Biochemist: The target is a bacterial 4-oxalocrotonate tautomerase: MPLTLTLTEGVLPAGQEQLAFTRLSDAMIKWHGWTGNAAITANIVGSIHILPVSQTFSGSQPASVAFVEWKVPAFAFSSREIQSGYIEEATSIIHAMSGGRQPRERIWVNVVHAVDGAWGIGGMALTNAQLAG

The starting minibinder is: VLTPATTFSKVLSLIAAVARGEPEATVLRIANDFQRALDEALRKGELSPKRKRAAEEAARMILRHYDRMRQ

Co-folded model of the target and the binder:
């Protein structure tokens, strides 16, 4: 389940980006009740992207941003409770770690389901039913 | 208990073993353990026949991929 964390340089204190990634991941596990599932945890993959302010935008103007993006299988992130609770907590994690300086309106959390048949790993394309429906 | 998350985990474990090029005995052991979990879940009423067939299709597809990698 790929997690991508994109940040304008300076949104988080230097050296805190890995901790942010860990907290965002742990919150996803918690909201699904997957605590202690080593295979799920081992399949949280991702990247951290730090960009200069000249390359991040709001309304076609340079601006500080935080983008939290997940790709998840269809059985995950499928209840309103999980969706609302995670998105609120993920926003609060980034906002708090920024010292309250990153505006909440420039913290985006988007969770995307793969199209049925388009879950690709290890050179294999899997359907929703093949992954657990 | 076999849940969507547990089924997902077992499918990913089989994929990882195949992708690492693990010995056939290891890959087949993981696949057989998965099949036993599906059979037990059906017997306990935790898994529908339709979902069991879909999970079995995943295992067959992964094992076909393993065979192609070795050719």
């Amino acid at each position: 389940m790929p997690l991508t964390l994109t940040l304008t340089e300076g949104v988080l204190p230097a050296g805190q980006e890995q901790l942010a990634f860990t907290r965002l991941s742990d919150a996803m596990i918690k909201w699904h009740g997957w605590t202690g599932n080593a295979a799920i945890t081992a399949n949280i993959v991702g990247s951290i992207h730090i960009l200069p302010v000249s390359q991040t935008f709001s309304g076609s103007q340079p601006a500080s941003v935080a983008f939290v993006e997940w790709k998840v299988p269809a059985f995950a992130f499928s209840s309103r409770e999980i969706q609302s609770g995670y998105i609120e907590e993920a926003t609060s994690i980034i906002h708090a770690m920024s010292g309250g300086r990153q505006p909440r309106e420039r913290i985006w959390v988007n969770v995307v389901h793969a199209v049925d048949g388009a879950w690709g790993i290890g050179g294999m394309a899997l359907t929703n039913a093949q992954l657990a429906g | 208990v076999l849940t969507p998350a547990t089924t997902f985990s077992k499918v990913l474990s089989l994929i990882a073993a195949v992708a690492r090029g693990e010995p056939e005995a290891t890959v087949l052991r993981i696949a057989n353990d998965f099949q036993r979990a599906l059979d037990e879940a059906l017997r306990k009423g935790e898994l529908s026949p339709k979902r069991k067939r879909a999970a079995e299709e995943a295992a067959r597809m992964i094992l076909r991929h393993y065979d192609r990698m070795r050719q």

All structures and binding outcomes here are computed predictions, not laboratory measurements. What happens with glycine in place of the binder's Phe8, in helix 1, and tyrosine in place of Ala55, in helix 3?

Structural biologist: Predicted affinity falls. Phe8 rests against the target's Met1, Ile40, Pro73, Phe75 and Leu131, while Ala55 only grazes target Ala129. The variant cannot be placed reliably on the target. Losing the ring probably empties a hydrophobic pocket, though the tyrosine may also contribute.

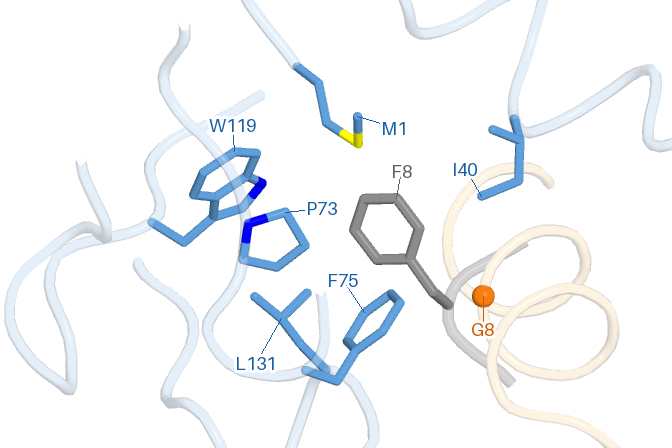
Glycine in place of Phe8, overlaid on the earlier pose near target Ile40, Phe75 and Leu131, with the old side chain gray, the new residue orange and target residues blue. Throughout, dashed lines are the polar contacts of just the one model drawn; the discussion ignores those that don't recur across predictions.

Biochemist: What about leucine in place of Met61 and histidine in place of Ile62, in helix 3?

Structural biologist: The pair is predicted to weaken binding. Met61 lies against target Leu126 and Ile62 against target Met124, and the variant has no dependable binding position. Polar histidine may suit this greasy patch poorly, but the changes cannot be separated.

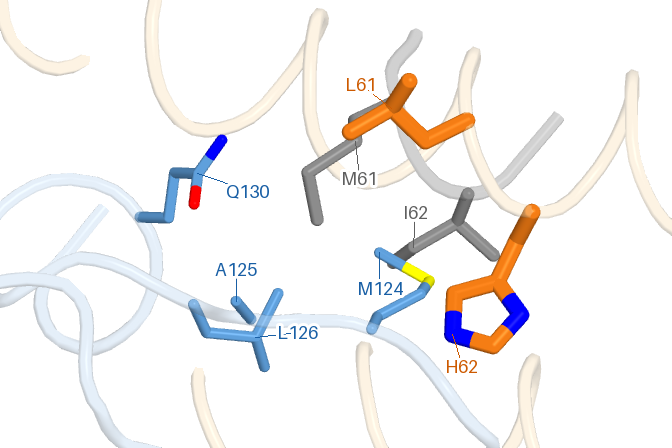
Leucine in place of Met61 and histidine in place of Ile62, near target Met124 and Leu126.

Biochemist: And leucines in place of Ala54 and Ala58, on the same helix?

Structural biologist: That is computed to be unfavorable. The alanines sit against target Ala129 and Gln130, respectively. The new arrangement is uncertain, but such a close approach may leave little room beyond a methyl group.

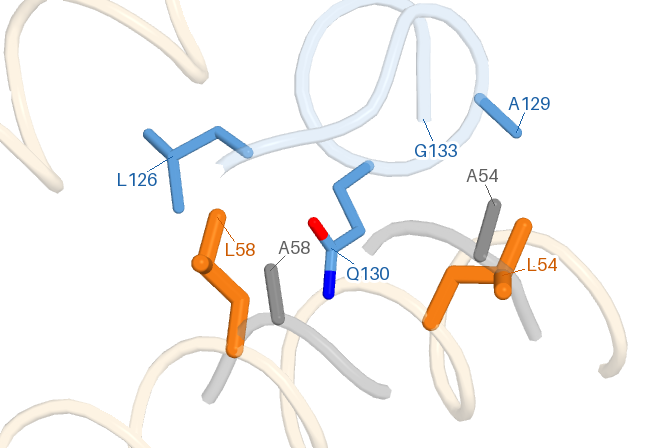
Leucines in place of Ala54 and Ala58, near target Ala129 and Gln130.

Biochemist: How does isoleucine in place of Phe8 fare, with tyrosine in place of Met61?

Structural biologist: The modelled interface deteriorates, and no reliable complex emerges. Branched isoleucine may fill the pocket less well than a flat ring, or tyrosine may crowd target Leu126 where flexible methionine fits.

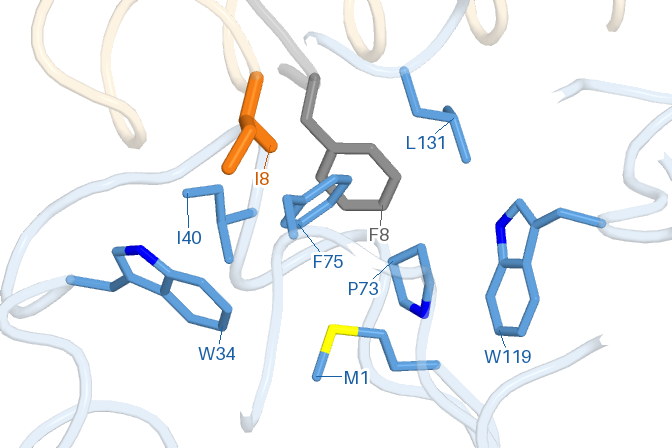
Isoleucine in place of Phe8, near target Ile40, Pro73 and Phe75.

Biochemist: What about leucine in place of Ala5, in helix 1, with asparagine in place of Phe8?

Structural biologist: They are predicted to diminish binding, so the starting sequence remains the working design. Ala5 nestles against target Trp34, where leucine may be too large, and asparagine offers a small polar amide to a hydrophobic pocket. Both explanations are inferences, since the variant's placement is unresolved.

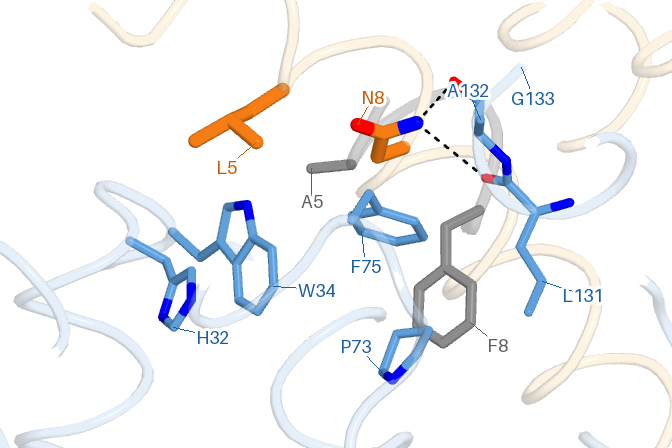
Leucine in place of Ala5 and asparagine in place of Phe8, near target Trp34 and Phe75.

Biochemist: And asparagine in place of Thr7, in helix 1?

Structural biologist: Predicted affinity rises, and this becomes the working design. Asn7 keeps threonine's contact with target Ala132 and adds a hydrogen bond to the backbone of target Leu131. Its amide probably reaches farther than threonine's hydroxyl. Binder Leu12 also gains contact with target Ala39.

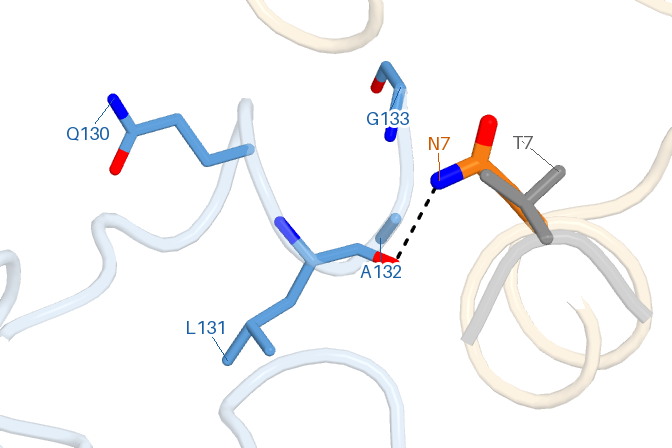
Asparagine in place of Thr7, near target Leu131 and Ala132.

Biochemist: What does glutamate in place of Met61 do?

Structural biologist: It is predicted to weaken binding. Methionine covers target Leu126, whereas glutamate finds no lasting partner, probably because its charge suits that nonpolar surface poorly. Binder Leu12 also loses target Ala39. New contacts, from Asn7 to the backbone of target Gln130 and from Phe8 to target Trp119, do not compensate.

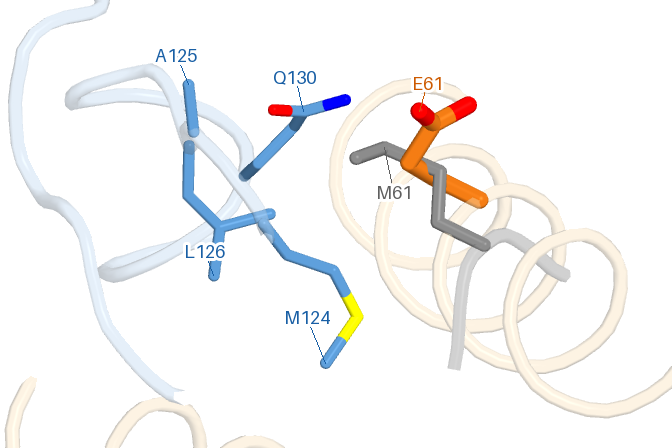
Glutamate in place of Met61, near target Met124 and Leu126.

Biochemist: How about valine in place of Ala5, with threonine in place of Arg51 in helix 3?

Structural biologist: Predicted affinity falls sharply. Arg51 lies against target Gly133 and hydrogen-bonds to its backbone. The variant has no trustworthy placement, but threonine may be too short for that bond, and valine may crowd target Trp34.

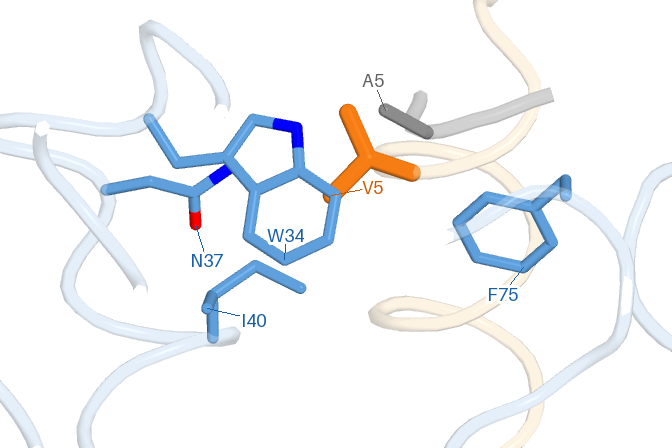
Valine in place of Ala5, near target Trp34 and Ile40.

Biochemist: And serine in place of Ala19, in helix 1, with valine in place of Met61?

Structural biologist: The modelled interface improves, and both changes are kept. Valine preserves the contact with target Leu126, while Ser19 brushes target Met124 where alanine has no regular partner. Binder Glu57 also settles against target Gln130. A compact hydrophobic residue seems sufficient at 61, though neither change can take sole credit.

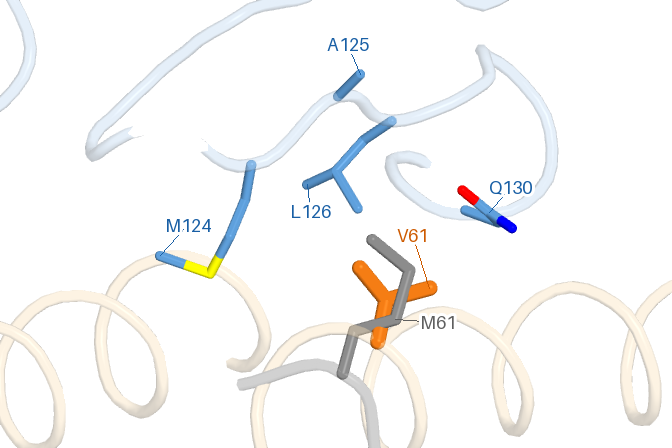
Valine in place of Met61, near target Leu126 and Gln130.

Biochemist: What about threonine in place of Ser13, in helix 1, and serine in place of Glu57, in helix 3?

Structural biologist: Together they are predicted to boost binding, and both join the working design. Position 13 only skims target Ala39 either way. Ser57 hydrogen-bonds to target Gln130, which glutamate merely leans on, and binder Asn7 gains a bond to that glutamine's backbone. These bonds plausibly explain the gain, although Thr13 may contribute.

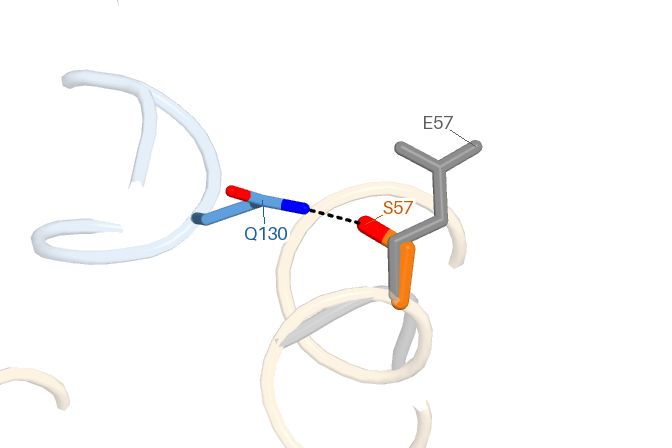
Serine in place of Glu57, beside target Gln130.

Biochemist: What comes of tyrosine in place of Phe8 and histidine in place of Leu12, a helical turn apart?

Structural biologist: Predicted affinity is about the same, so neither is kept. Tyr8 retains most pocket contacts and the backbone-to-backbone hydrogen bond that Phe8 now makes with target Leu131, but trades target Met1 for Trp119. Leu12 touches target Ala39, Ile40 and Asn43; histidine instead touches target Asn43 and Ile121 and hydrogen-bonds to Asn43 and Trp119. Binder Ser9 loses its bond to target Asn37. Gains and losses may cancel.

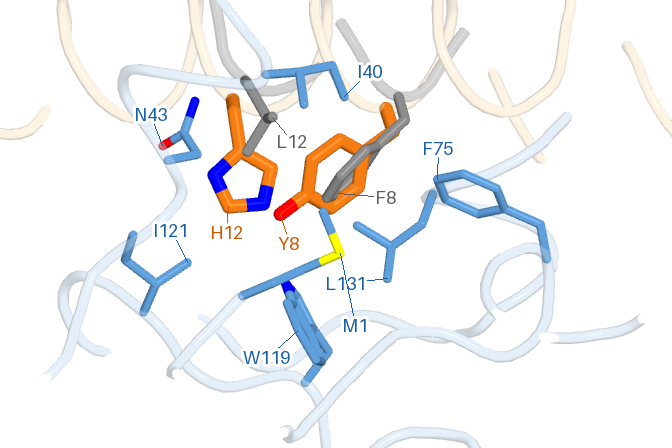
Tyrosine in place of Phe8 and histidine in place of Leu12, near target Asn43, Phe75 and Trp119.

Biochemist: And methionine in place of Arg51?

Structural biologist: That is computed to be strongly unfavorable. Methionine still touches target Gly133 but cannot donate arginine's hydrogen bond, and binder Leu12 loses target Ala39 and Ile40. Arginine's charged, hydrogen-bonding tip therefore seems to matter beyond its length.

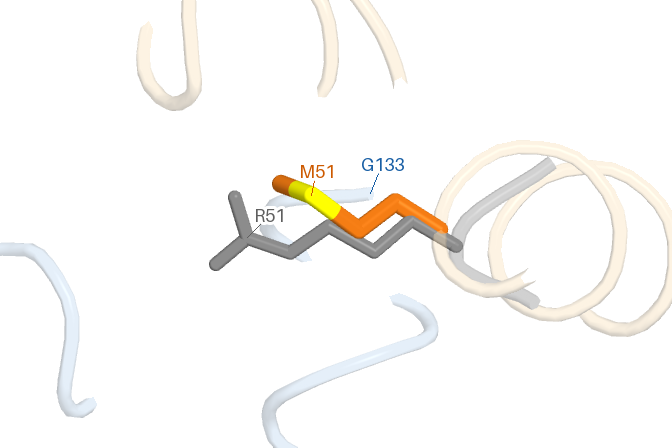
Methionine in place of Arg51, beside target Gly133.

Biochemist: How about leucine in place of Val11, in helix 1, and tyrosine in place of Leu47, in a loop?

Structural biologist: The modelled interface deteriorates markedly. Val11 lightly brushes target Leu126, Gln130 and Leu131, and Leu47 grazes target Gly133. In the variant, Leu11 presses on target Leu131, while Tyr47 meets target Gly133 and hydrogen-bonds to the backbone of target Ala132. These closer contacts do not explain the loss.

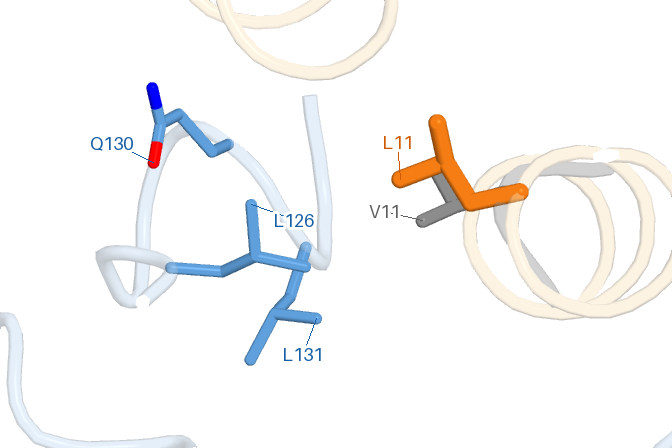
Leucine in place of Val11, near target Leu126, Gln130 and Leu131.

Biochemist: What does methionine in place of Phe8 do alone?

Structural biologist: It is predicted to diminish binding. Met8 keeps target Pro73, Phe75 and Leu131, including the backbone bond, but loses target Met1 and Ile40. Binder Leu12 also loses target Ala39 and Ile40. A slender chain apparently fills this pocket less fully than a ring.

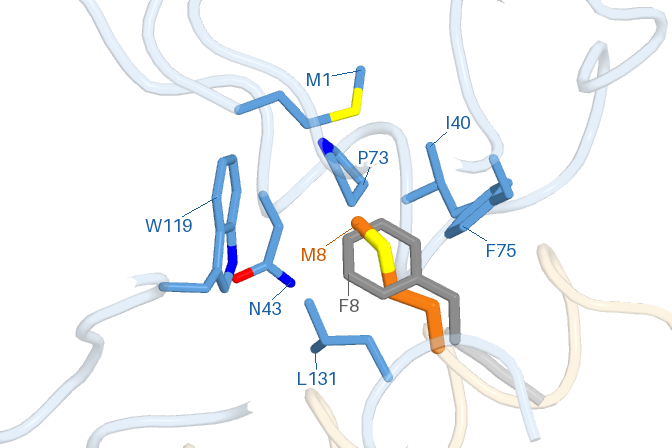
Methionine in place of Phe8, near target Met1, Ile40 and Phe75.

Biochemist: And that same change with phenylalanine in place of Ala5?

Structural biologist: Predicted affinity falls far below the working design's. Phe5 keeps alanine's contact with target Trp34 and adds target Ile40, which binder Met8 and Leu12 both lose. Met8 again misses target Met1. The drop exceeds that with methionine alone, suggesting that bulk at position 5 is costly here, perhaps by displacing its neighbors.

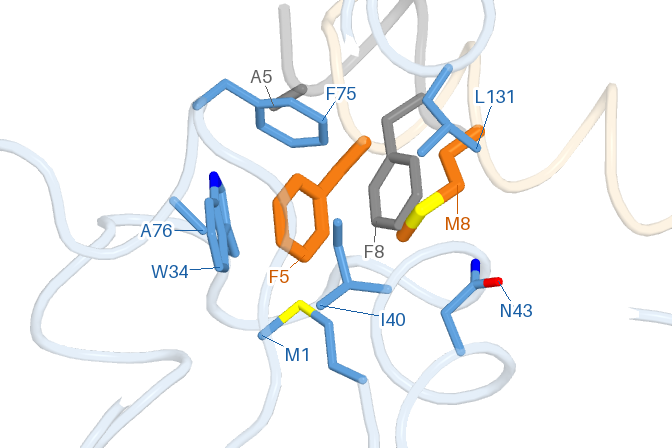
Phenylalanine in place of Ala5 and methionine in place of Phe8, near target Trp34 and Ile40.

Biochemist: What about aspartate in place of Thr3, in the opening loop, and alanine in place of Pro4, in helix 1?

Structural biologist: Predicted binding is essentially unchanged, and the working design stays. Either residue at 3 only grazes target Ala132, and alanine rests on target Phe75 and Ala132 as proline does. The proline ring seems dispensable.

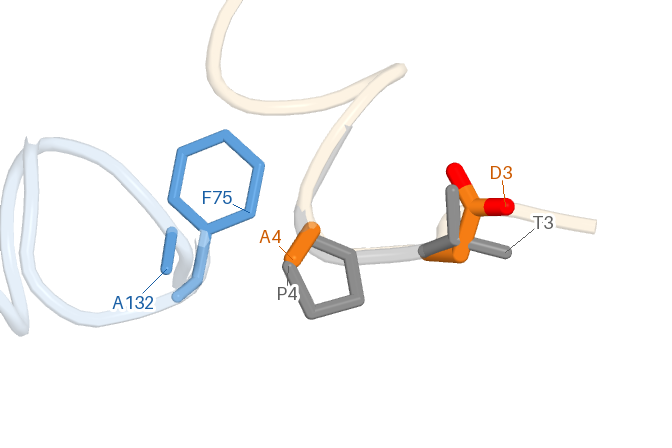
Aspartate in place of Thr3 and alanine in place of Pro4, near target Phe75 and Ala132.

Biochemist: And serine in place of Val1 with tyrosine in place of Leu2, in that loop?

Structural biologist: The pair is predicted to strengthen binding and is kept. Neither position holds a stable contact with the target, before or after. Binder Asn7 gains contact with target Gly133, so the effect may be indirect, but the contacts leave its cause unclear.

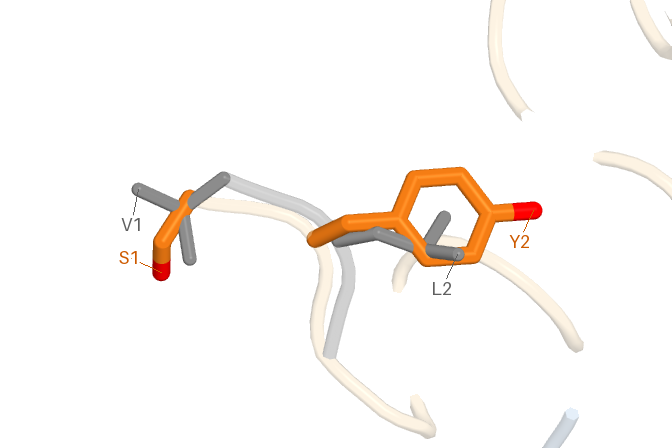
Serine in place of Val1 and tyrosine in place of Leu2, with no target residue close enough to show.

Biochemist: Which design comes out best overall?

Structural biologist: It carries Ser1, Tyr2, Asn7, Thr13, Ser19, Ser57 and Val61, with a confidently modelled interface and predicted binding far better than at the start. Its sequence is: SYTPATNFSKVLTLIAAVSRGEPEATVLRIANDFQRALDEALRKGELSPKRKRAAESAARVILRHYDRMRQ

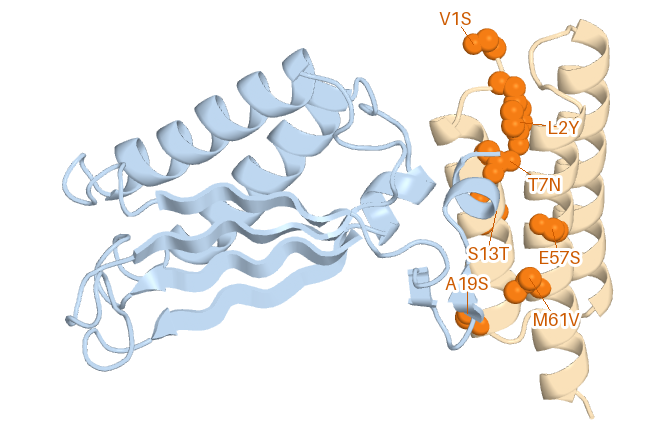
The whole final complex, with the target pale blue, the binder pale orange and side chains that differ from the start as orange spheres.

Biochemist: So what does this target want from a binder?

Structural biologist: On binder helix 1, the predictions favor an aromatic ring at 8, filling the pocket of target Met1, Ile40, Pro73, Phe75 and Leu131. They also favor a small residue at 5, beside target Trp34, and asparagine at 7, bonding to the backbone of target Gln130 and Leu131. Binder Ser9 bonds to target Asn37, while Leu12 and Ile15 supply nonpolar contact around target Ile40 and Ile121.

On helix 3, they favor arginine at 51, bonding to target Gly133, and a hydrophobic residue such as valine at 61, against target Leu126. Paired changes lend more tentative support to alanines at 54 and 58, serine at 57 for target Gln130, and isoleucine at 62 for target Met124.

The predictions argue against losing the ring at 8, removing the hydrogen bond from 51 or putting a negative charge at 61. Added bulk at 5, at 54 and 58 together, or at 11 and 47 together also looks unfavorable, even where it creates new contacts.